Student: The target is a nucleic acid-binding domain protein from Solobacterium: MLNTFVLLGKVHSLPLIQGTNLSENQSTIEIECQRAFTDNGVMSDIFTVRLWRGIAESCKAACKIGTVIAIKGRVEVNLQTKAMELIAEKVEFIR

The starting design is a 73-residue minibinder: GSSSSESLEKKKKKFQKFLEDAFEEIEEELKENEEEEGKKVVFVIIVDPELKEFVDVAKQAIEYFKEILKKNS

Predicted structure:
């Protein structure tokens, strides 16, 4: 079974790029999507998307807080945390 | 073109193209594995509802993709 997600939202936080190891996928970006209804003041969901270094560099160069971005990728489960993780494969800056 | 911003119509077309390209990649993977019967795809689209013009783009793109899957399966 193939799984694919597409997410369109607004950049909430930019990725941090640290260290000298450029092949790691430890960078993340946070994407805000407003909820269709609010429940006692909770207005948005913040999605964390894991990025490979190259995608993270593109995001840092092209985005600021509030930039509209589309992300295509896959969903994986982290076996240690049991959390679902969004893994970016491709991004597009809609702006 | 403009120096820092694009018209809404250009932004909508960018997103439409992004979705169409994503669908084409899925279609290519399905064709490469078409010898396996019962292949299924799970596709999740999440759009910030405040971006309502893009919600309509996503709806139209999904209908297009459904039509393509019917023709190829």
């Amino acid at each position: 079974m193939l799984n694919t997600f597409v997410l369109l939202g607004k950049v909430h936080s930019l990725p941090l790029i640290q260290g000298t190891n450029l092949s790691e996928n430890q960078s993340t970006i946070e994407i805000e999507c407003q909820r269709a209804f609010t429940d006692n003041g909770v207005m948005s969901d913040i999605f964390t998307v894991r990025l490979w270094r190259g995608i993270a560099e593109s995001c840092k160069a092209a985005c600021k807080i509030g930039t509209v971005i589309a992300i295509k990728g896959r969903v994986e489960v982290n076996l240690q945390t049991k959390a679902m993780e969004l893994i970016a494969e491709k991004v597009e800056f809609i702006r | 073109g403009s120096s820092s911003s694009e018209s809404l119509e250009k932004k909508k077309k960018k997103f439409q193209k992004f979705l169409e390209d994503a669908f084409e990649e899925i279609e290519e993977e399905l064709k490469e594995n078409e010898e396996e019967e019962g292949k299924k795809v799970v596709f999740v689209i999440i759009v910030d509802p405040e971006l309502k013009e893009f919600v309509d783009v996503a709806k139209q793109a999904i209908e297009y993709f459904k039509e393509i899957l019917k023709k190829n399966s």

Where do they meet?

Tutor: The structures and binding effects here are all computed, with no experimental measurement. The binder's strand, around residues 42 to 46, pairs its backbone with target residues 2 to 8. Its first helix covers target Val6, Leu8 and Ala70, and the loop after its strand reaches target Gln34.

Student: Does Ile46→Met/Pro49→Asn improve on the starting design?

Tutor: Yes, predicted binding improves, making this candidate the current lead. Met46 keeps isoleucine's backbone bonds and its contacts with target Leu7 and Phe47, and also reaches target Phe5. Pro49 only rests against target Gln34, whereas Asn49, with the backbone NH that proline lacks, forms a backbone hydrogen bond there and touches target Arg35 and Ala36. Either mutation could account for the gain.

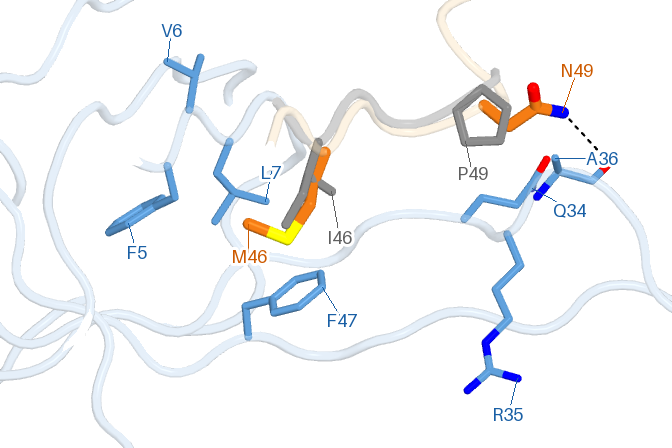
Ile46→Met/Pro49→Asn, with old side chains gray, new ones orange, and target residues including Phe5 and Gln34 blue. These views use one predicted model apiece and draw its polar contacts as dashes; the discussion ignores those that don't recur across predictions.

Student: Does binding drop with Ile26→Val/Val41→Phe/Asn49→Ser?

Tutor: No, it climbs in the model, and all three carry forward. Ser49 keeps the backbone bond and adds hydrogen bonds to the backbone of target Gln34 and Arg35, plausibly a good use of a small hydroxyl. Position 26 still just grazes the target, and Phe41 meets target Leu2 as valine does. The credit cannot be divided.

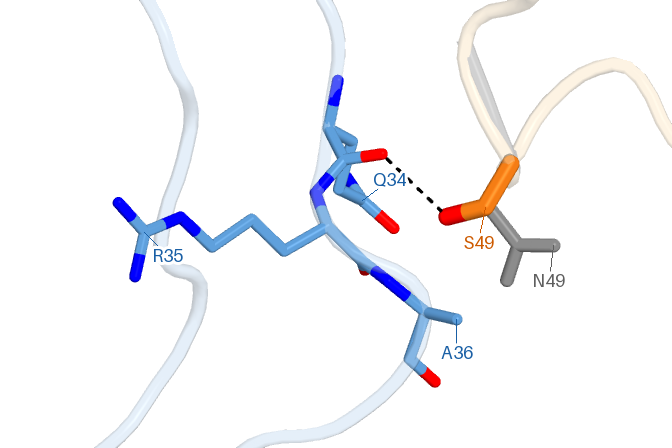
Asn49→Ser beside target Gln34, Arg35 and Ala36.

Student: Is Ile45→Asn/Phe54→Arg stronger or weaker?

Tutor: Far weaker by prediction, with no reliable bound arrangement. In the current lead, Phe54 on the second helix lies against target Leu8 and Ile94, a greasy patch that probably suits arginine poorly. Ile45 hardly reaches target Val6, so any cost there may involve the binder's own fold.

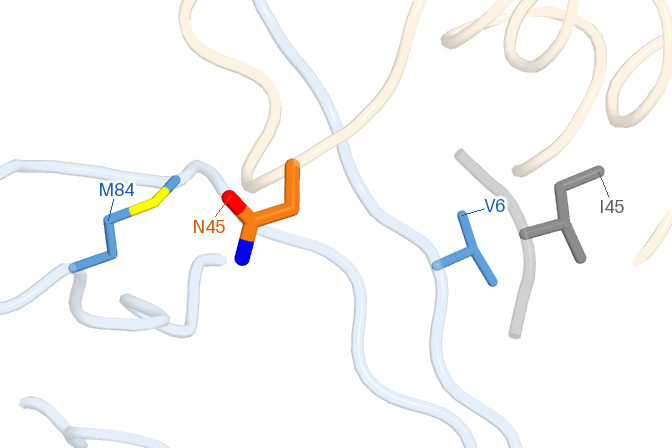
Ile45→Asn laid onto the earlier pose, near target Val6 and Met84.

Student: Should Glu25→Trp/Met46→Val/Val47→Leu keep, gain or lose binding?

Tutor: It is expected to lose binding. Trp25 touches target Leu2 and Lys72 but gives up glutamate's salt bridge to that lysine. The shorter Val46 exchanges target Phe5 for Cys33, while Leu47 stays on target Leu8. Losing the charge pair or methionine's reach may be responsible.

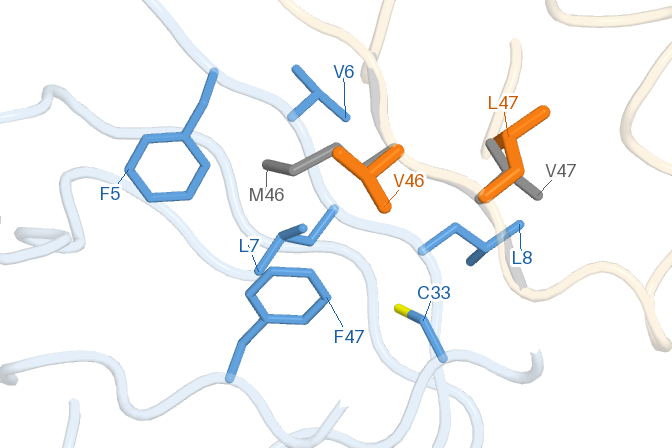
Met46→Val/Val47→Leu among target Phe5, Leu7, Leu8, Cys33 and Phe47.

Student: Is Lys11→Arg/Val26→Thr a poorer binder than the current lead?

Tutor: No, it is a better predicted binder and becomes the current lead. Both mutations are in the first helix. Lys11 hydrogen-bonds to the backbone of target Arg95, while arginine's broader head also bonds to that of target Ile94. Thr26, similar in size to valine, adds a hydrogen bond to target Thr4 and settles against target Leu2. Binder Glu29 also gains a salt bridge to target Arg74.

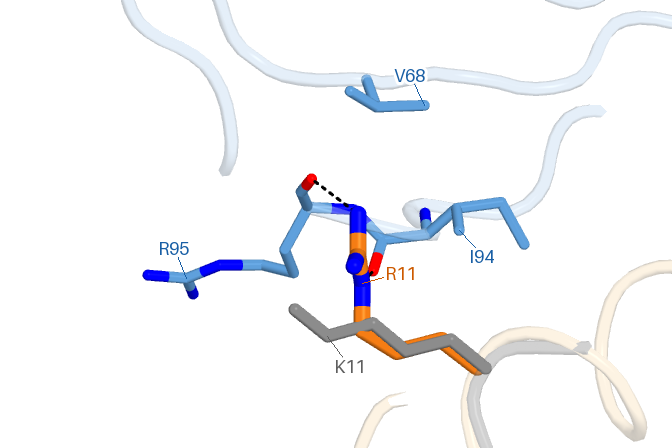
Lys11→Arg near target Val68, Ile94 and Arg95.

Student: Is Phe15→Asn/Phe18→Tyr worse at binding?

Tutor: Yes, it is predicted to be far worse, and its placement is uncertain. In the current lead, Phe15 covers target Leu8 and Ala70, and Phe18 nestles among target Val6, Ala70 to Lys72, and Lys90 to Glu92. An amide or hydroxyl may be costly to bury there, though neither is tested alone.

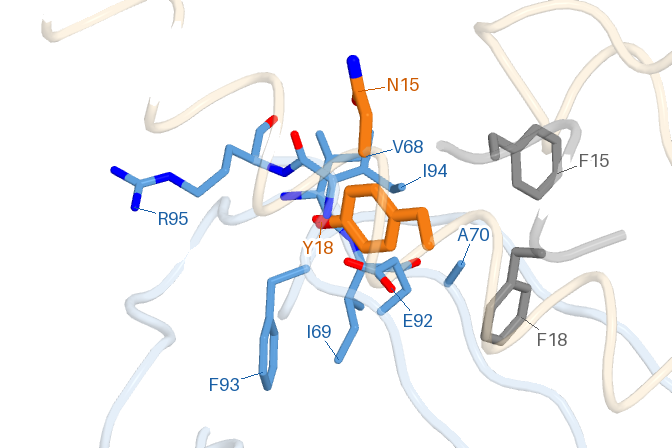
Phe15→Asn/Phe18→Tyr laid onto the earlier pose, near target Ala70, Glu92 and Ile94.

Student: Does Thr26→Ile/Val44→Phe improve binding?

Tutor: No, computed binding declines. Ile26 touches target Thr4 but cannot make threonine's hydrogen bond. Phe44 preserves the strand pairing and adds contact with target Phe5, so an extra contact does not guarantee a better candidate.

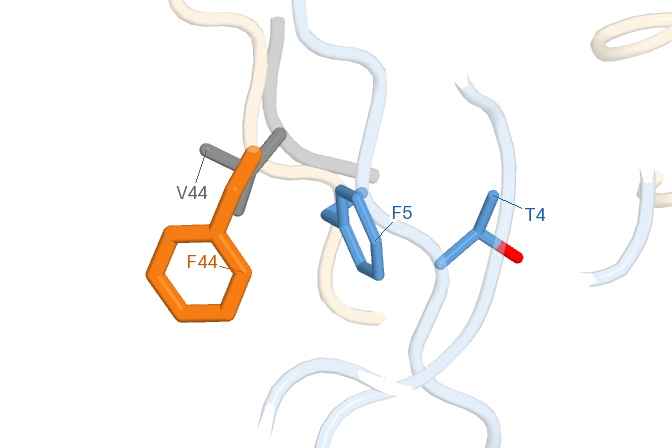
Val44→Phe beside target Thr4 and Phe5.

Student: With Leu19→Gln/Phe54→Leu, does binding drop?

Tutor: Yes, it drops sharply in the prediction, leaving no dependable complex. The current lead sets Leu19 on target Val6 and Phe54 on target Leu8 and Ile94. Making one polar and the other smaller probably erodes that hydrophobic cover.

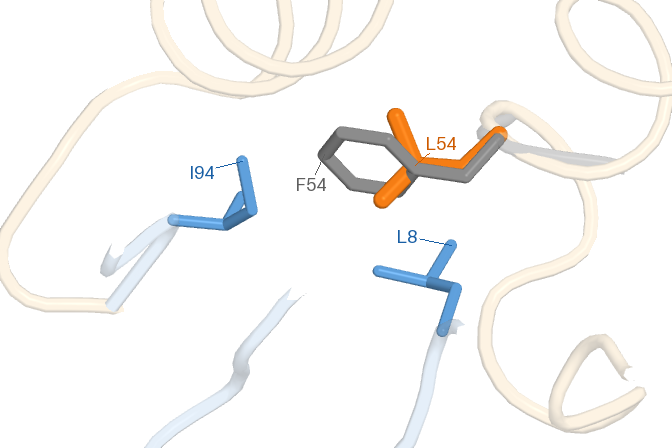
Phe54→Leu beside target Leu8 and Ile94.

Student: Stronger or weaker for Arg11→Ala/Lys40→Pro/Val44→Phe?

Tutor: Weaker, as modelled. Ala11 still touches target Ile94 but loses arginine's hydrogen bonds, a plausible cause. Loop position 40 has little contact either way, and Phe44 reaches target Phe5 and Val75 without rescuing the candidate.

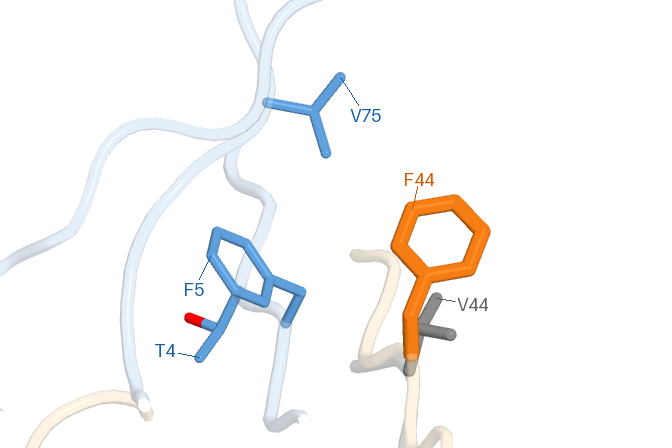
Val44→Phe with target Thr4, Phe5 and Val75.

Student: Would Phe18→Leu/Glu25→Leu keep, gain or lose binding?

Tutor: It is expected to lose a great deal. Leu18 retains target Ala70, Lys72 and Lys90 but misses target Val6, Ile71, Val91 and Glu92, which the ring reaches. Leu25 cannot form glutamate's salt bridges to those two lysines, and binder Lys14 and Glu29 lose theirs too. Both packing and charge pairing appear to suffer.

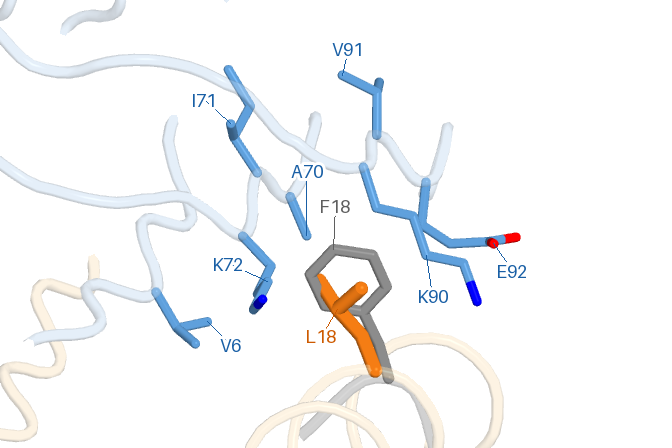
Phe18→Leu among target Val6, Ala70, Lys72, Lys90 and Glu92.

Student: Is Phe43→Gln/Asp48→Val a poorer binder?

Tutor: Yes, a much poorer one by prediction, with no trustworthy placement. In the current lead, Phe43 rests on target Thr4. Asp48, just past the strand, forms a salt bridge with target Lys10 and hydrogen bonds to the backbone of target Leu8 and Gln34. Valine's side chain offers neither charge nor hydrogen bonding, which may be part of the cost.

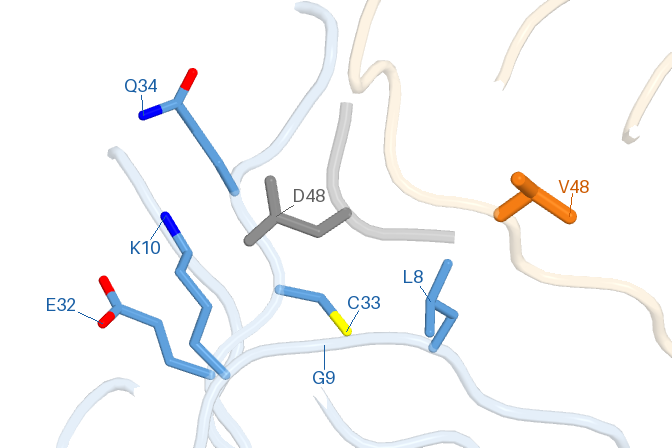
Asp48→Val laid onto the earlier pose, near target Leu8, Lys10 and Gln34.

Student: Is Lys14→Asn/Thr26→Leu/Asp48→Phe worse than the current lead?

Tutor: Yes, its computed binding is far worse, and its new contacts are too uncertain to read. It removes the side chains that pair with target Glu92, Thr4 and Lys10, respectively, and any of those polar links could matter.

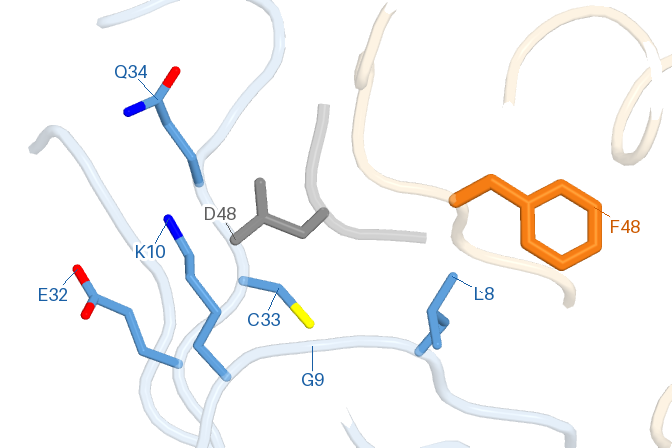
Asp48→Phe laid onto the earlier pose, near target Lys10, Cys33 and Gln34.

Student: Does binding improve with Met46→Tyr/Val47→Ile/Asp48→Arg?

Tutor: No, predicted binding declines steeply, with no clear docking position. Arginine would put a positive charge near target Lys10, and tyrosine may crowd methionine's place by target Phe5, Leu7 and Phe47. Ile47 is a milder change beside target Leu8. These are only inferences from the current lead.

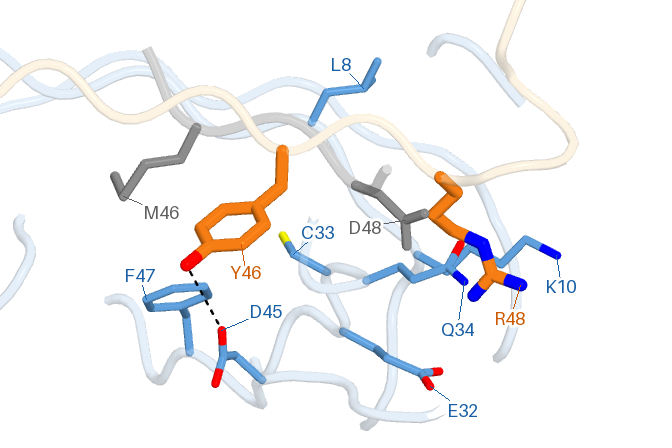
Met46→Tyr/Asp48→Arg near target Lys10, Gln34 and Phe47.

Student: Does Ser49→Glu/Glu50→Lys make binding drop?

Tutor: No, it holds about steady in the model, so the current lead stays. Glu49 keeps the backbone bond to target Gln34, and both new residues bond to the backbone of target Ala36. That may offset losing serine's other hydrogen bonds and the salt bridges from binder Asp48 and Glu50 to target Lys10. It also suggests that Asp48 offers more than its salt bridge.

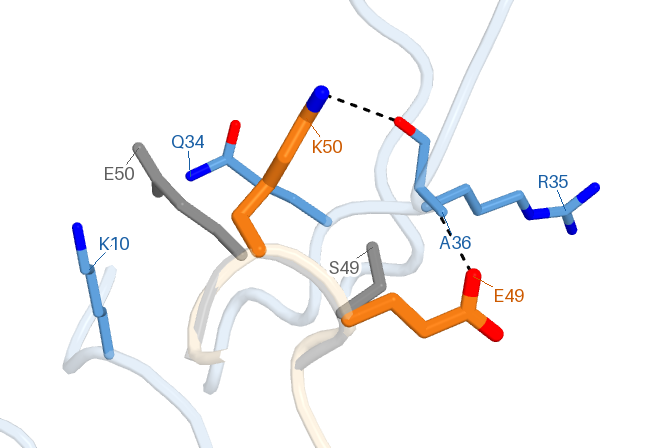
Ser49→Glu/Glu50→Lys with target Lys10, Gln34, Arg35 and Ala36.

Student: Which word fits Phe41→Tyr/Asp48→Leu, stronger or weaker?

Tutor: Weaker, by a wide predicted margin, and no convincing complex emerges. Tyr41 adds a hydroxyl to the ring beside target Leu2. Leucine roughly matches aspartate's shape without its polarity, which again points to polar bonding at position 48.

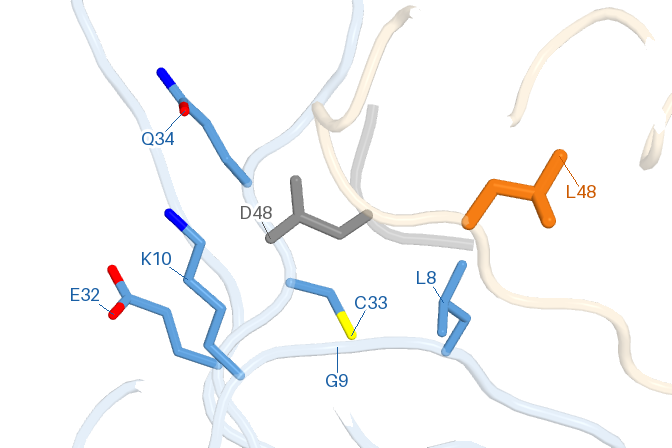
Asp48→Leu near target Leu8, Lys10 and Gln34.

Student: Is Arg11→Phe/Lys14→Ala/Phe41→Tyr expected to keep, gain or lose binding?

Tutor: The prediction is a loss. Phe11 leans on target Ile94 and Arg95 without arginine's hydrogen bonds. Ala14 gives up the salt bridge to target Glu92 and the bond to the backbone of target Phe93. Tyr41 still meets target Leu2, so the helix mutations seem the likelier cause.

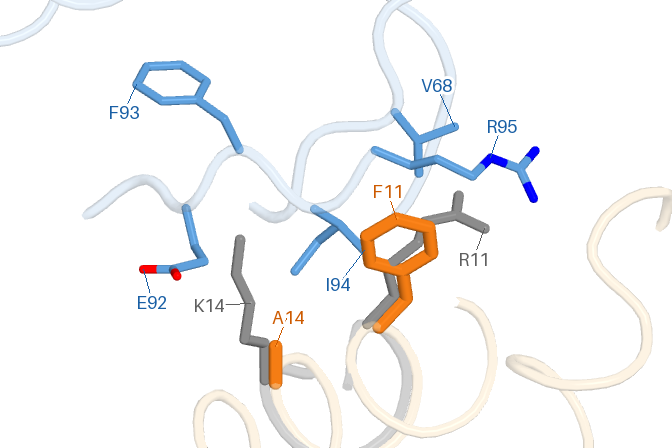
Arg11→Phe/Lys14→Ala beside target Glu92, Phe93, Ile94 and Arg95.

Student: Is Val44→Leu/Ile45→Trp a poorer binder than the current lead?

Tutor: Yes, far poorer as computed. Leu44 keeps its backbone bonds and adds target Phe5, and Trp45 presses on target Val6. However, binder Phe18 loses that valine, Arg11 stops packing against target Ile94, and Lys14 loses its salt bridge. Extra bulk on the strand may displace the helix.

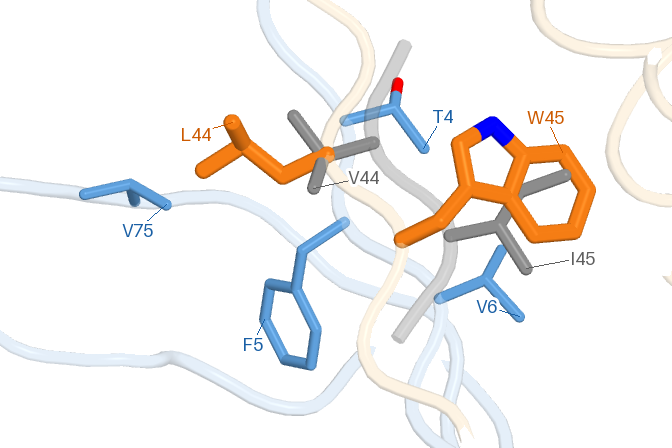
Val44→Leu/Ile45→Trp with target Thr4, Phe5, Val6 and Val75.

Student: Which candidate is best overall?

Tutor: The one carrying Lys11→Arg/Ile26→Thr/Val41→Phe/Ile46→Met/Pro49→Ser relative to the start. Its predicted binding is far better than the starting design's, and its interface is modelled with confidence.

Its sequence is: GSSSSESLEKRKKKFQKFLEDAFEETEEELKENEEEEGKKFVFVIMVDSELKEFVDVAKQAIEYFKEILKKNS

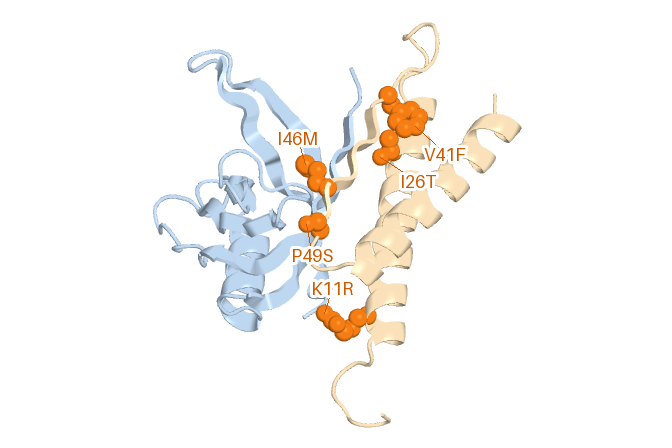
The final complex, with the target pale blue, the binder pale orange, and side chains that differ from the start as orange spheres.

Student: What does this target want from a binder?

Tutor: The predictions favor a strand paired with target residues 2 to 8, alongside hydrophobic cover from binder Phe15, Phe18, Leu19 and Phe54. Flexible Met46 reaches target Phe5. In the following loop, they favor Asp48 and a residue at 49 whose backbone can bond to target Gln34. Along the first helix, they favor Arg11 and Lys14 by the target's C-terminal residues, Glu25 and Glu29 facing its basic side chains, and Thr26 by target Thr4.

They disfavor smaller or more polar residues in the hydrophobic cover, extra bulk at 44 and 45, and hydrophobic or positive replacements for Asp48. Every candidate combines mutations, so each single-position preference remains an inference.